# Side-chain substitutions in a nanobody against a DUF4160 protein

The surface this nanobody covers is made of strands, loops and one face of a helix, with hydrophobic side chains lying among polar ones. It belongs to a DUF4160 domain-containing protein from Burkholderiaceae. Every structure and every verdict on binding here comes from computation, and none from experiment.

Target sequence: MPTIIDRNGYRVLVRTADPRPAHVHVRGAGYEVVFLLNCPQGPLALREFKGNIPAARIRRLANEIETELAVMCAAWRKYHGRYY

Starting nanobody: EVQLVESGGGLVQPGGSLRLSCAASGFTISSYFMSWVRQAPGKGLEWIGEINLKGQTNYNPSLKSLVTISRDNSKNTLYLQMNSLRAEDTATYYCTAWNLKPIGSDDGFDYWGQGTTVTVSS

Predicted starting complex, target first:
Amino acid sequence: MPTIIDRNGYRVLVRTADPRPAHVHVRGAGYEVVFLLNCPQGPLALREFKGNIPAARIRRLANEIETELAVMCAAWRKYHGRYY
Amino acid sequence: EVQLVESGGGLVQPGGSLRLSCAASGFTISSYFMSWVRQAPGKGLEWIGEINLKGQTNYNPSLKSLVTISRDNSKNTLYLQMNSLRAEDTATYYCTAWNLKPIGSDDGFDYWGQGTTVTVSS
């Protein structure tokens, strides 16, 4: 499972076997969040989460990851070919 | 039309308990992060806590022992139980909702109620 971003406290992954539409998994301590990327323009939308992650942390993750949207979308296309 | 309507506020003596209700219409509360926020007179907003889509709660650590958030999905209603009330708990109490939409709304909430006022007075 390719890691696109490795931050202190979480990592962002593209799963090569996952179906469209384009999305990323964010894994941190005790949680996992799945964001739809809405490539190429965004914005990110929350699809699913595991663990008791506070809403404020989800928003903070989305904001941080959205600054790298082009990287995320390119990574998705590298492994899946198309966004939808 | 989306509406959040708080009720149950009023005058209560110190040490007392009160349950606030927030009736939602126009959306299903179990599909949202539902929160309670309060504003004391002349103060800023203070987050009390939230209940997520899976029924799990998170609380402001300073209030955790005094409050309980719950919901009744069949009535589409959010609740705030408050115990051991003090004069500093005098405030307007709002329920809020965030539906997992993109970040950028004020305070990160999509919908706000009009508020219900709690006055704690000896």

Residues are numbered sequentially along each chain, without an antibody numbering scheme.

In the starting model, all three binding loops reach the target. Phe33 of CDR1 rests against target Phe49, Ala55 and Ile58. CDR2 gathers around target Phe49 and Asn52 and hydrogen-bonds to the backbone of target Ala55. CDR3 meets target Pro43 and Leu46, along with the helix that carries Ala55, Ile58 and Arg59.

Each candidate makes one substitution in the parent, meaning the best design so far, and is compared with it.

## L53M

With L53M in CDR2, the nanobody is predicted to bind better. Binder Leu53 lies against target Phe49, and Met53 keeps that partner. An unbranched, flexible side chain with a polarizable sulfur may fit the aromatic ring more comfortably, though no new contact accounts for the gain. Met53 is carried forward.

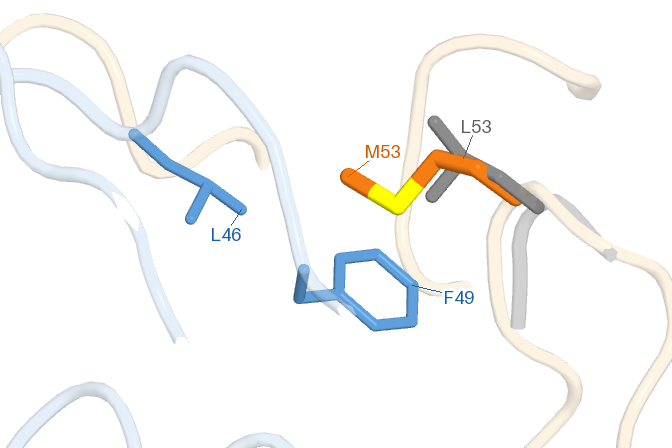
L53M beside target Leu46 and Phe49, with the old side chain gray, the new one orange and target residues blue. Dashes in these pictures mark polar contacts in a single prediction; the description keeps to bonds found in a majority of the models.

## P102Y

P102Y in CDR3 leaves predicted binding about the same. In this parent, binder Pro102 only grazes target Ala45, whereas Tyr102 settles against target Pro43. Aromatic rings often pair well with proline, but this pairing brings no evident benefit, and the parent stays.

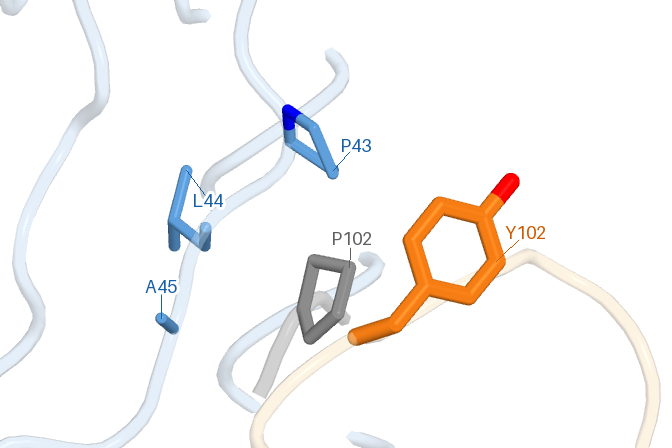
P102Y with target Pro43, Leu44 and Ala45.

## P102L

The modelled interaction is essentially unchanged by P102L. The proline's light touch on target Ala45 goes, and the leucine finds no lasting partner, which suggests that the touch contributes little. The binder keeps Pro102.

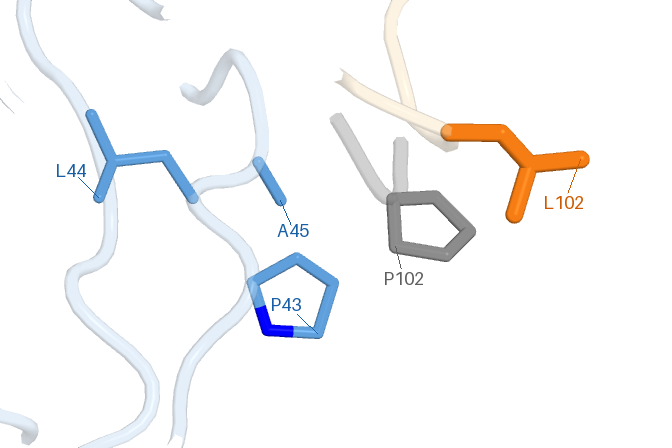
P102L near target Pro43, Leu44 and Ala45.

## T57Y

The candidate carrying T57Y in CDR2 is predicted to bind about as well as the parent. Threonine and tyrosine both hydrogen-bond to target Asn52 through their backbone, which probably explains why a much larger side chain makes so little difference. The substitution is not kept.

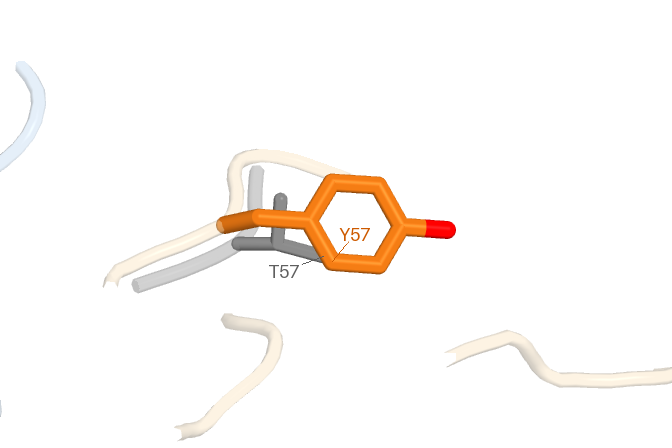
T57Y, with no target residue close enough to be drawn.

## N52E

N52E in CDR2 makes the modelled interaction far weaker. Binder Asn52 sits against target Phe49, while the glutamate variant cannot be placed reliably on the target. Extra length and a negative charge may be hard to accommodate beside an aromatic ring. The parent keeps its asparagine.

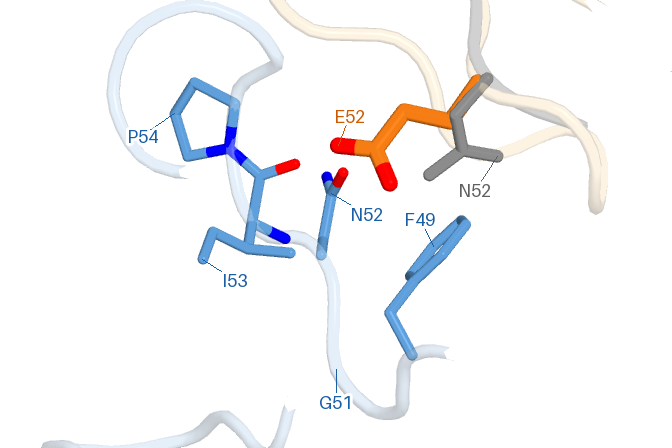
N52E laid onto the parent's pose, with target Phe49, Gly51, Asn52, Ile53 and Pro54.

## W98A

W98A in CDR3 strengthens the modelled interaction. Binder Trp98 leans on target Ala55 and Arg59, whereas Ala98 only brushes the arginine. Meanwhile, binder Leu100 gains a contact with target Arg59.

Removing the bulky indole may let the loop settle more closely on the helix, so a large side chain that touches the target is not necessarily helping. This candidate becomes the parent, carrying Met53 and Ala98.

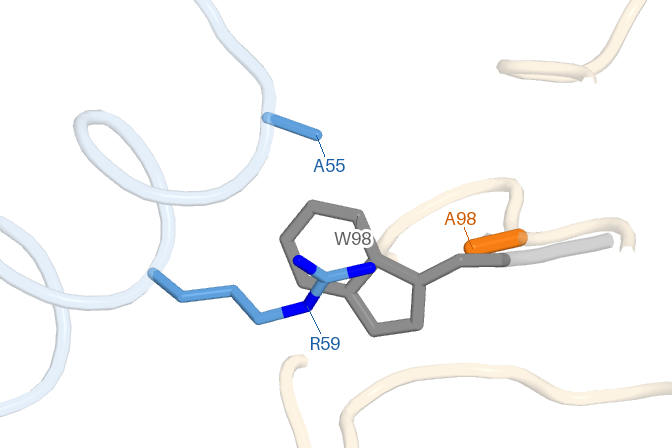
W98A with target Ala55 and Arg59.

## E50D

With E50D in CDR2, the candidate is predicted to bind far worse. Binder Glu50 lies along target Pro54 and hydrogen-bonds to the backbone of target Ala55, at the start of the helix. Aspartate yields no dependable model of the complex. It keeps the charge but is one methylene shorter, so it may fail to reach that backbone. Glu50 stays.

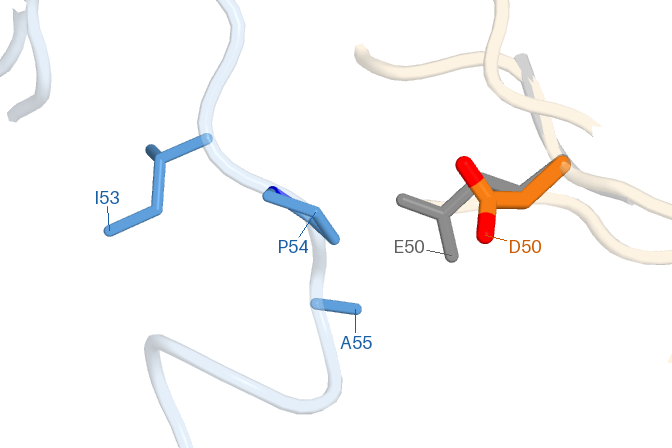
E50D overlaid on the parent's pose, near target Ile53, Pro54 and Ala55.

## I103E

The modelled interaction becomes much weaker with I103E in CDR3. In the current parent, Ile103 nestles among target Phe35, Ala45, Arg59 and Ala62 and forms a backbone-to-backbone hydrogen bond with target Leu44. Glu103 holds no persistent contact.

Two other hydrogen bonds disappear as well: binder Asn52 to target Asn52, and binder Leu100 to target Leu46. A carboxylate probably cannot occupy this largely nonpolar patch, and the disturbance seems to spread across the interface. Ile103 is retained.

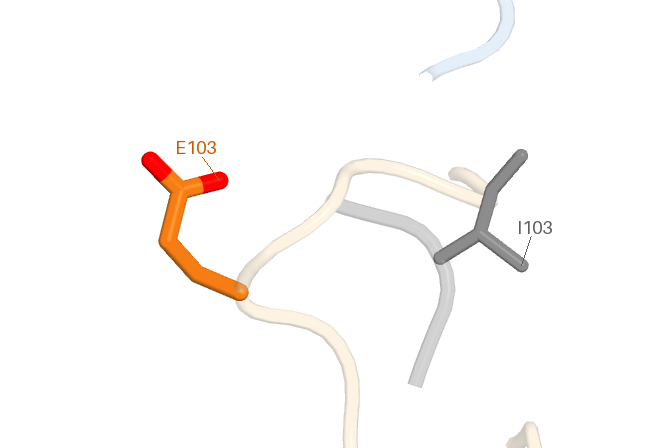
I103E with the parent laid onto the new pose and no target residue near enough to draw.

## E50R

E50R sharply weakens predicted binding. Where binder Glu50 engages target Pro54 and the Ala55 backbone, arginine leaves the complex with no trustworthy arrangement. A positive hydrogen-bond donor is a poor match for the exposed amides at a helix's start. Together with E50D, this suggests that both reach and chemistry matter, and the parent stands.

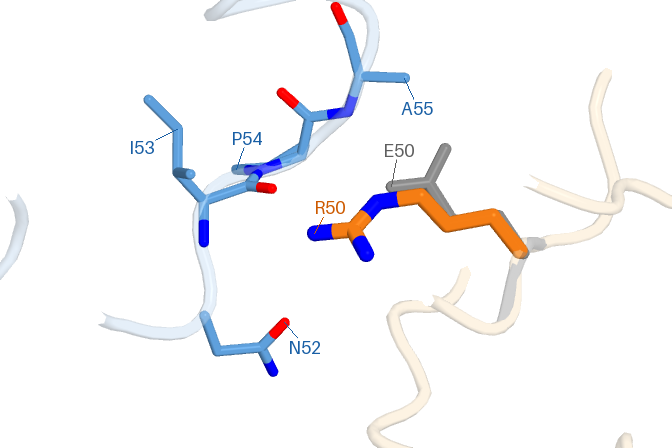
E50R placed on the parent's pose, with target Asn52, Ile53, Pro54 and Ala55.

## P102N

Predicted binding holds steady with P102N. Binder Pro102 now rests on target Pro43, and asparagine does likewise, although neighbouring binder Ile103 loses its contact with target Ala45. Three quite different replacements have had little effect here, suggesting a permissive position. The proline remains.

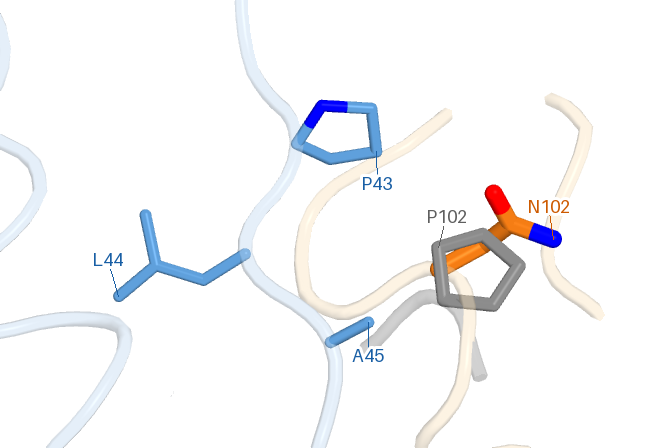
P102N alongside target Pro43, Leu44 and Ala45.

## F33I

The F33I candidate, altered in CDR1, is predicted to bind much worse. Binder Phe33 spans target Phe49, Ala55 and Ile58, bridging strand and helix. With isoleucine, the nanobody's placement is uncertain. Hydrophobicity alone seems insufficient, perhaps because a smaller, branched side chain cannot cover the same area as a flat ring. Phe33 is kept.

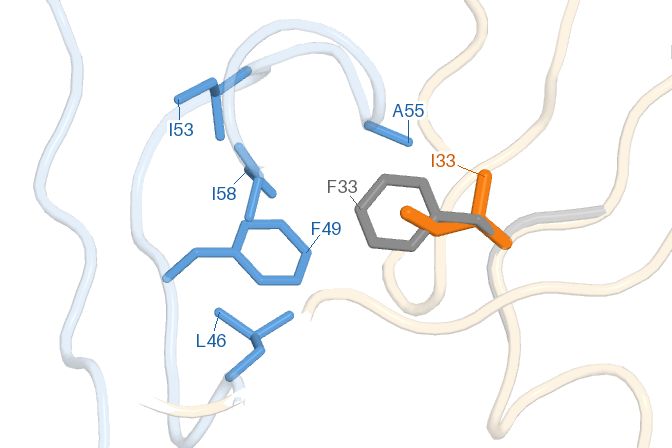
F33I laid onto the parent's pose, among target Leu46, Phe49, Ile53, Ala55 and Ile58.

## S105D

S105D in CDR3 makes the modelled interaction stronger. Neither serine nor aspartate stays in touch with the target, so the contacts do not explain the gain. An effect on loop shape or longer-range electrostatics is possible but conjectural. Asp105 joins Met53 and Ala98 in the parent.

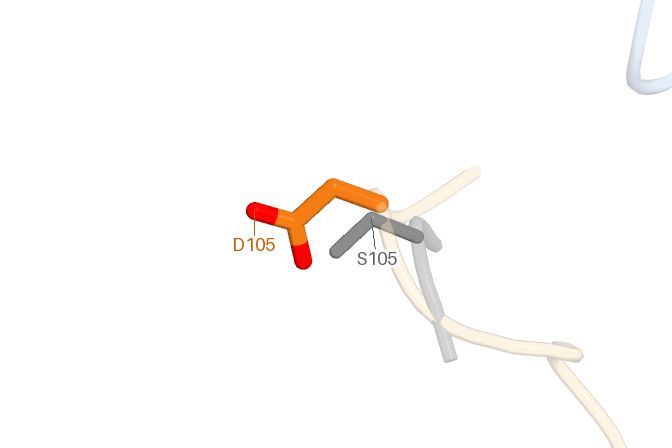
S105D, with no target residue within drawing distance.

## N52F

Predicted binding is far worse with N52F. Binder Asn52 touches target Phe49 and hydrogen-bonds to target Asn52, while the phenylalanine variant has no convincing bound position. Its ring cannot make that bond and may crowd the site. Since glutamate also fares badly, a compact, neutral, polar side chain seems preferred. The parent is unchanged.

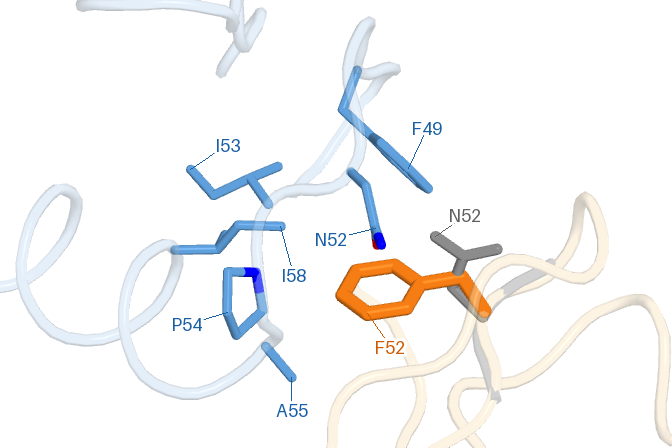
N52F overlaid on the parent's pose, with target residues including Phe49, Asn52 and Ile58.

## T57S

T57S makes no appreciable difference to the modelled interaction. Serine preserves the backbone hydrogen bond to target Asn52, just as tyrosine does. With both smaller and larger replacements tolerated, the main chain appears to do the work here. The binder retains Thr57.

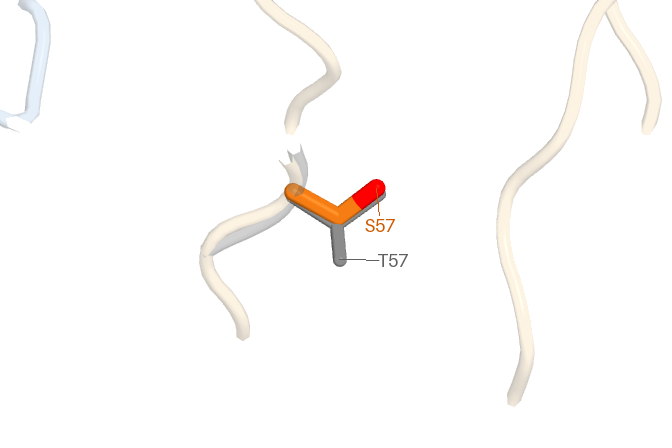
T57S, with no target residue near enough to appear.

## L100P

With L100P in CDR3, the modelled interaction gets far weaker. Binder Leu100 pairs its backbone with that of target Leu46, and its side chain lies among target Leu46, Ala55, Ile58 and Arg59. No reliable complex emerges for the variant. Proline lacks an amide hydrogen, restricts the backbone and has less reach, so it could disrupt both roles. Leu100 stays.

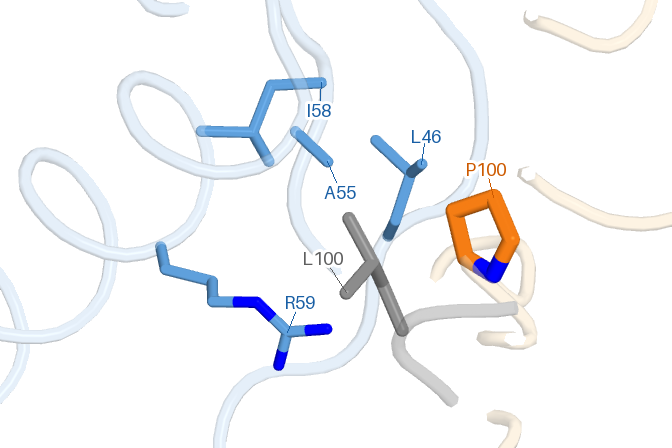
L100P placed on the parent's pose, beside target Leu46, Ala55, Ile58 and Arg59.

## N58T

N58T in CDR2 gives a candidate predicted to bind far worse. Binder Asn58 hydrogen-bonds to target Asn52 and rests on target Pro54, and threonine keeps only the proline contact. Binder Asn52 and Thr57 also lose their bonds to target Asn52, suggesting that the three bonds depend on one another. An added contact between binder Glu50 and target Pro54 does not compensate, and the substitution is dropped.

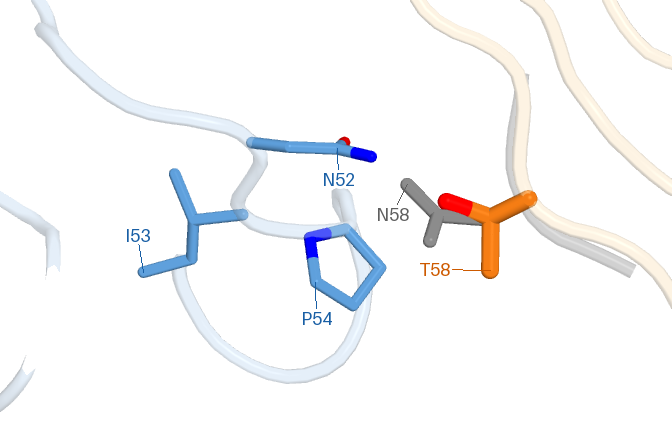
N58T with target Asn52, Ile53 and Pro54.

## F109E

F109E in CDR3 greatly weakens the modelled interaction. Binder Phe109 only skims target Arg59, yet the glutamate variant cannot be positioned with confidence. So slight a contact does not explain the loss. The ring may instead support the loop from within the nanobody, and the parent keeps it.

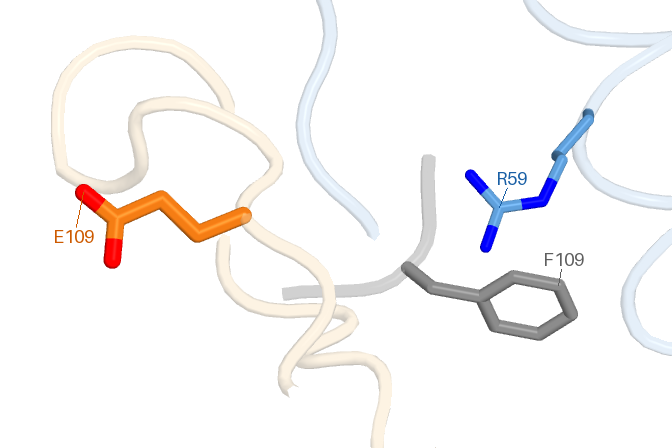
F109E laid onto the parent's pose, near target Arg59.

## N58S

The nanobody is predicted to bind much worse with N58S. In place of the asparagine's hydrogen bond and close fit, serine makes only glancing contact with target Asn52 and Pro54. Binder Glu50 again gains contact with target Pro54, while binder Asn52 loses its bond to target Asn52. Serine and threonine are both polar, but their hydroxyls probably lack the amide's reach and geometry. Asn58 remains.

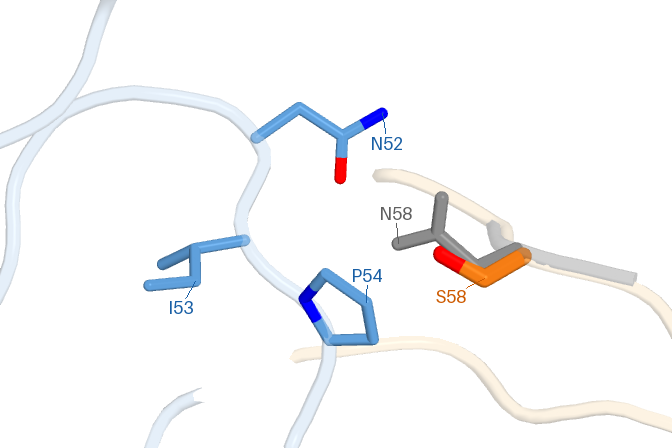
N58S beside target Asn52, Ile53 and Pro54.

## The resulting design: L53M, W98A and S105D

The best design combines L53M, W98A and S105D. It is predicted to bind far better than the starting nanobody, and its interface is modelled with confidence.

Final sequence: EVQLVESGGGLVQPGGSLRLSCAASGFTISSYFMSWVRQAPGKGLEWIGEINMKGQTNYNPSLKSLVTISRDNSKNTLYLQMNSLRAEDTATYYCTAANLKPIGDDDGFDYWGQGTTVTVSS

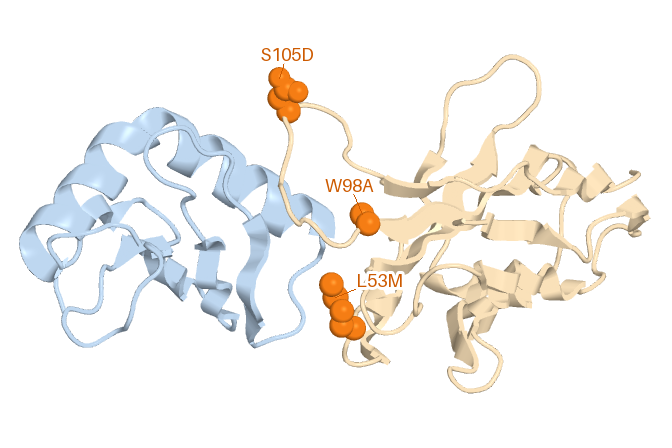
The whole final complex, with the target pale blue, the binder pale orange and the side chains from L53M, W98A and S105D as orange spheres.

## What this target wants from a binder

The predictions favor well-fitted hydrophobic side chains across the target's strands and helix. On the binder, that means an aromatic ring at 33, leucine at 100 and isoleucine at 103, with the latter two free to pair their backbones with target Leu46 and Leu44. Methionine is preferred to leucine at binder position 53, against target Phe49.

The favored polar contacts are just as specific. Binder Glu50 reaches the backbone of target Ala55, while binder Asn52, Asn58 and the backbone of residue 57 hydrogen-bond to target Asn52. Within CDR3, the models prefer alanine to tryptophan at 98, aspartate to serine at 105 and phenylalanine to glutamate at 109, although these preferred residues have little or no direct contact with the target.

Binder positions 57 and 102 tolerate every replacement tried, without predicted gain. The changes the predictions advise against are shortening or reversing the charge of Glu50, enlarging binder Asn52, trading Asn58 for a small hydroxyl residue, removing the ring at 33, placing proline at 100, and putting an acidic side chain at 103 or 109.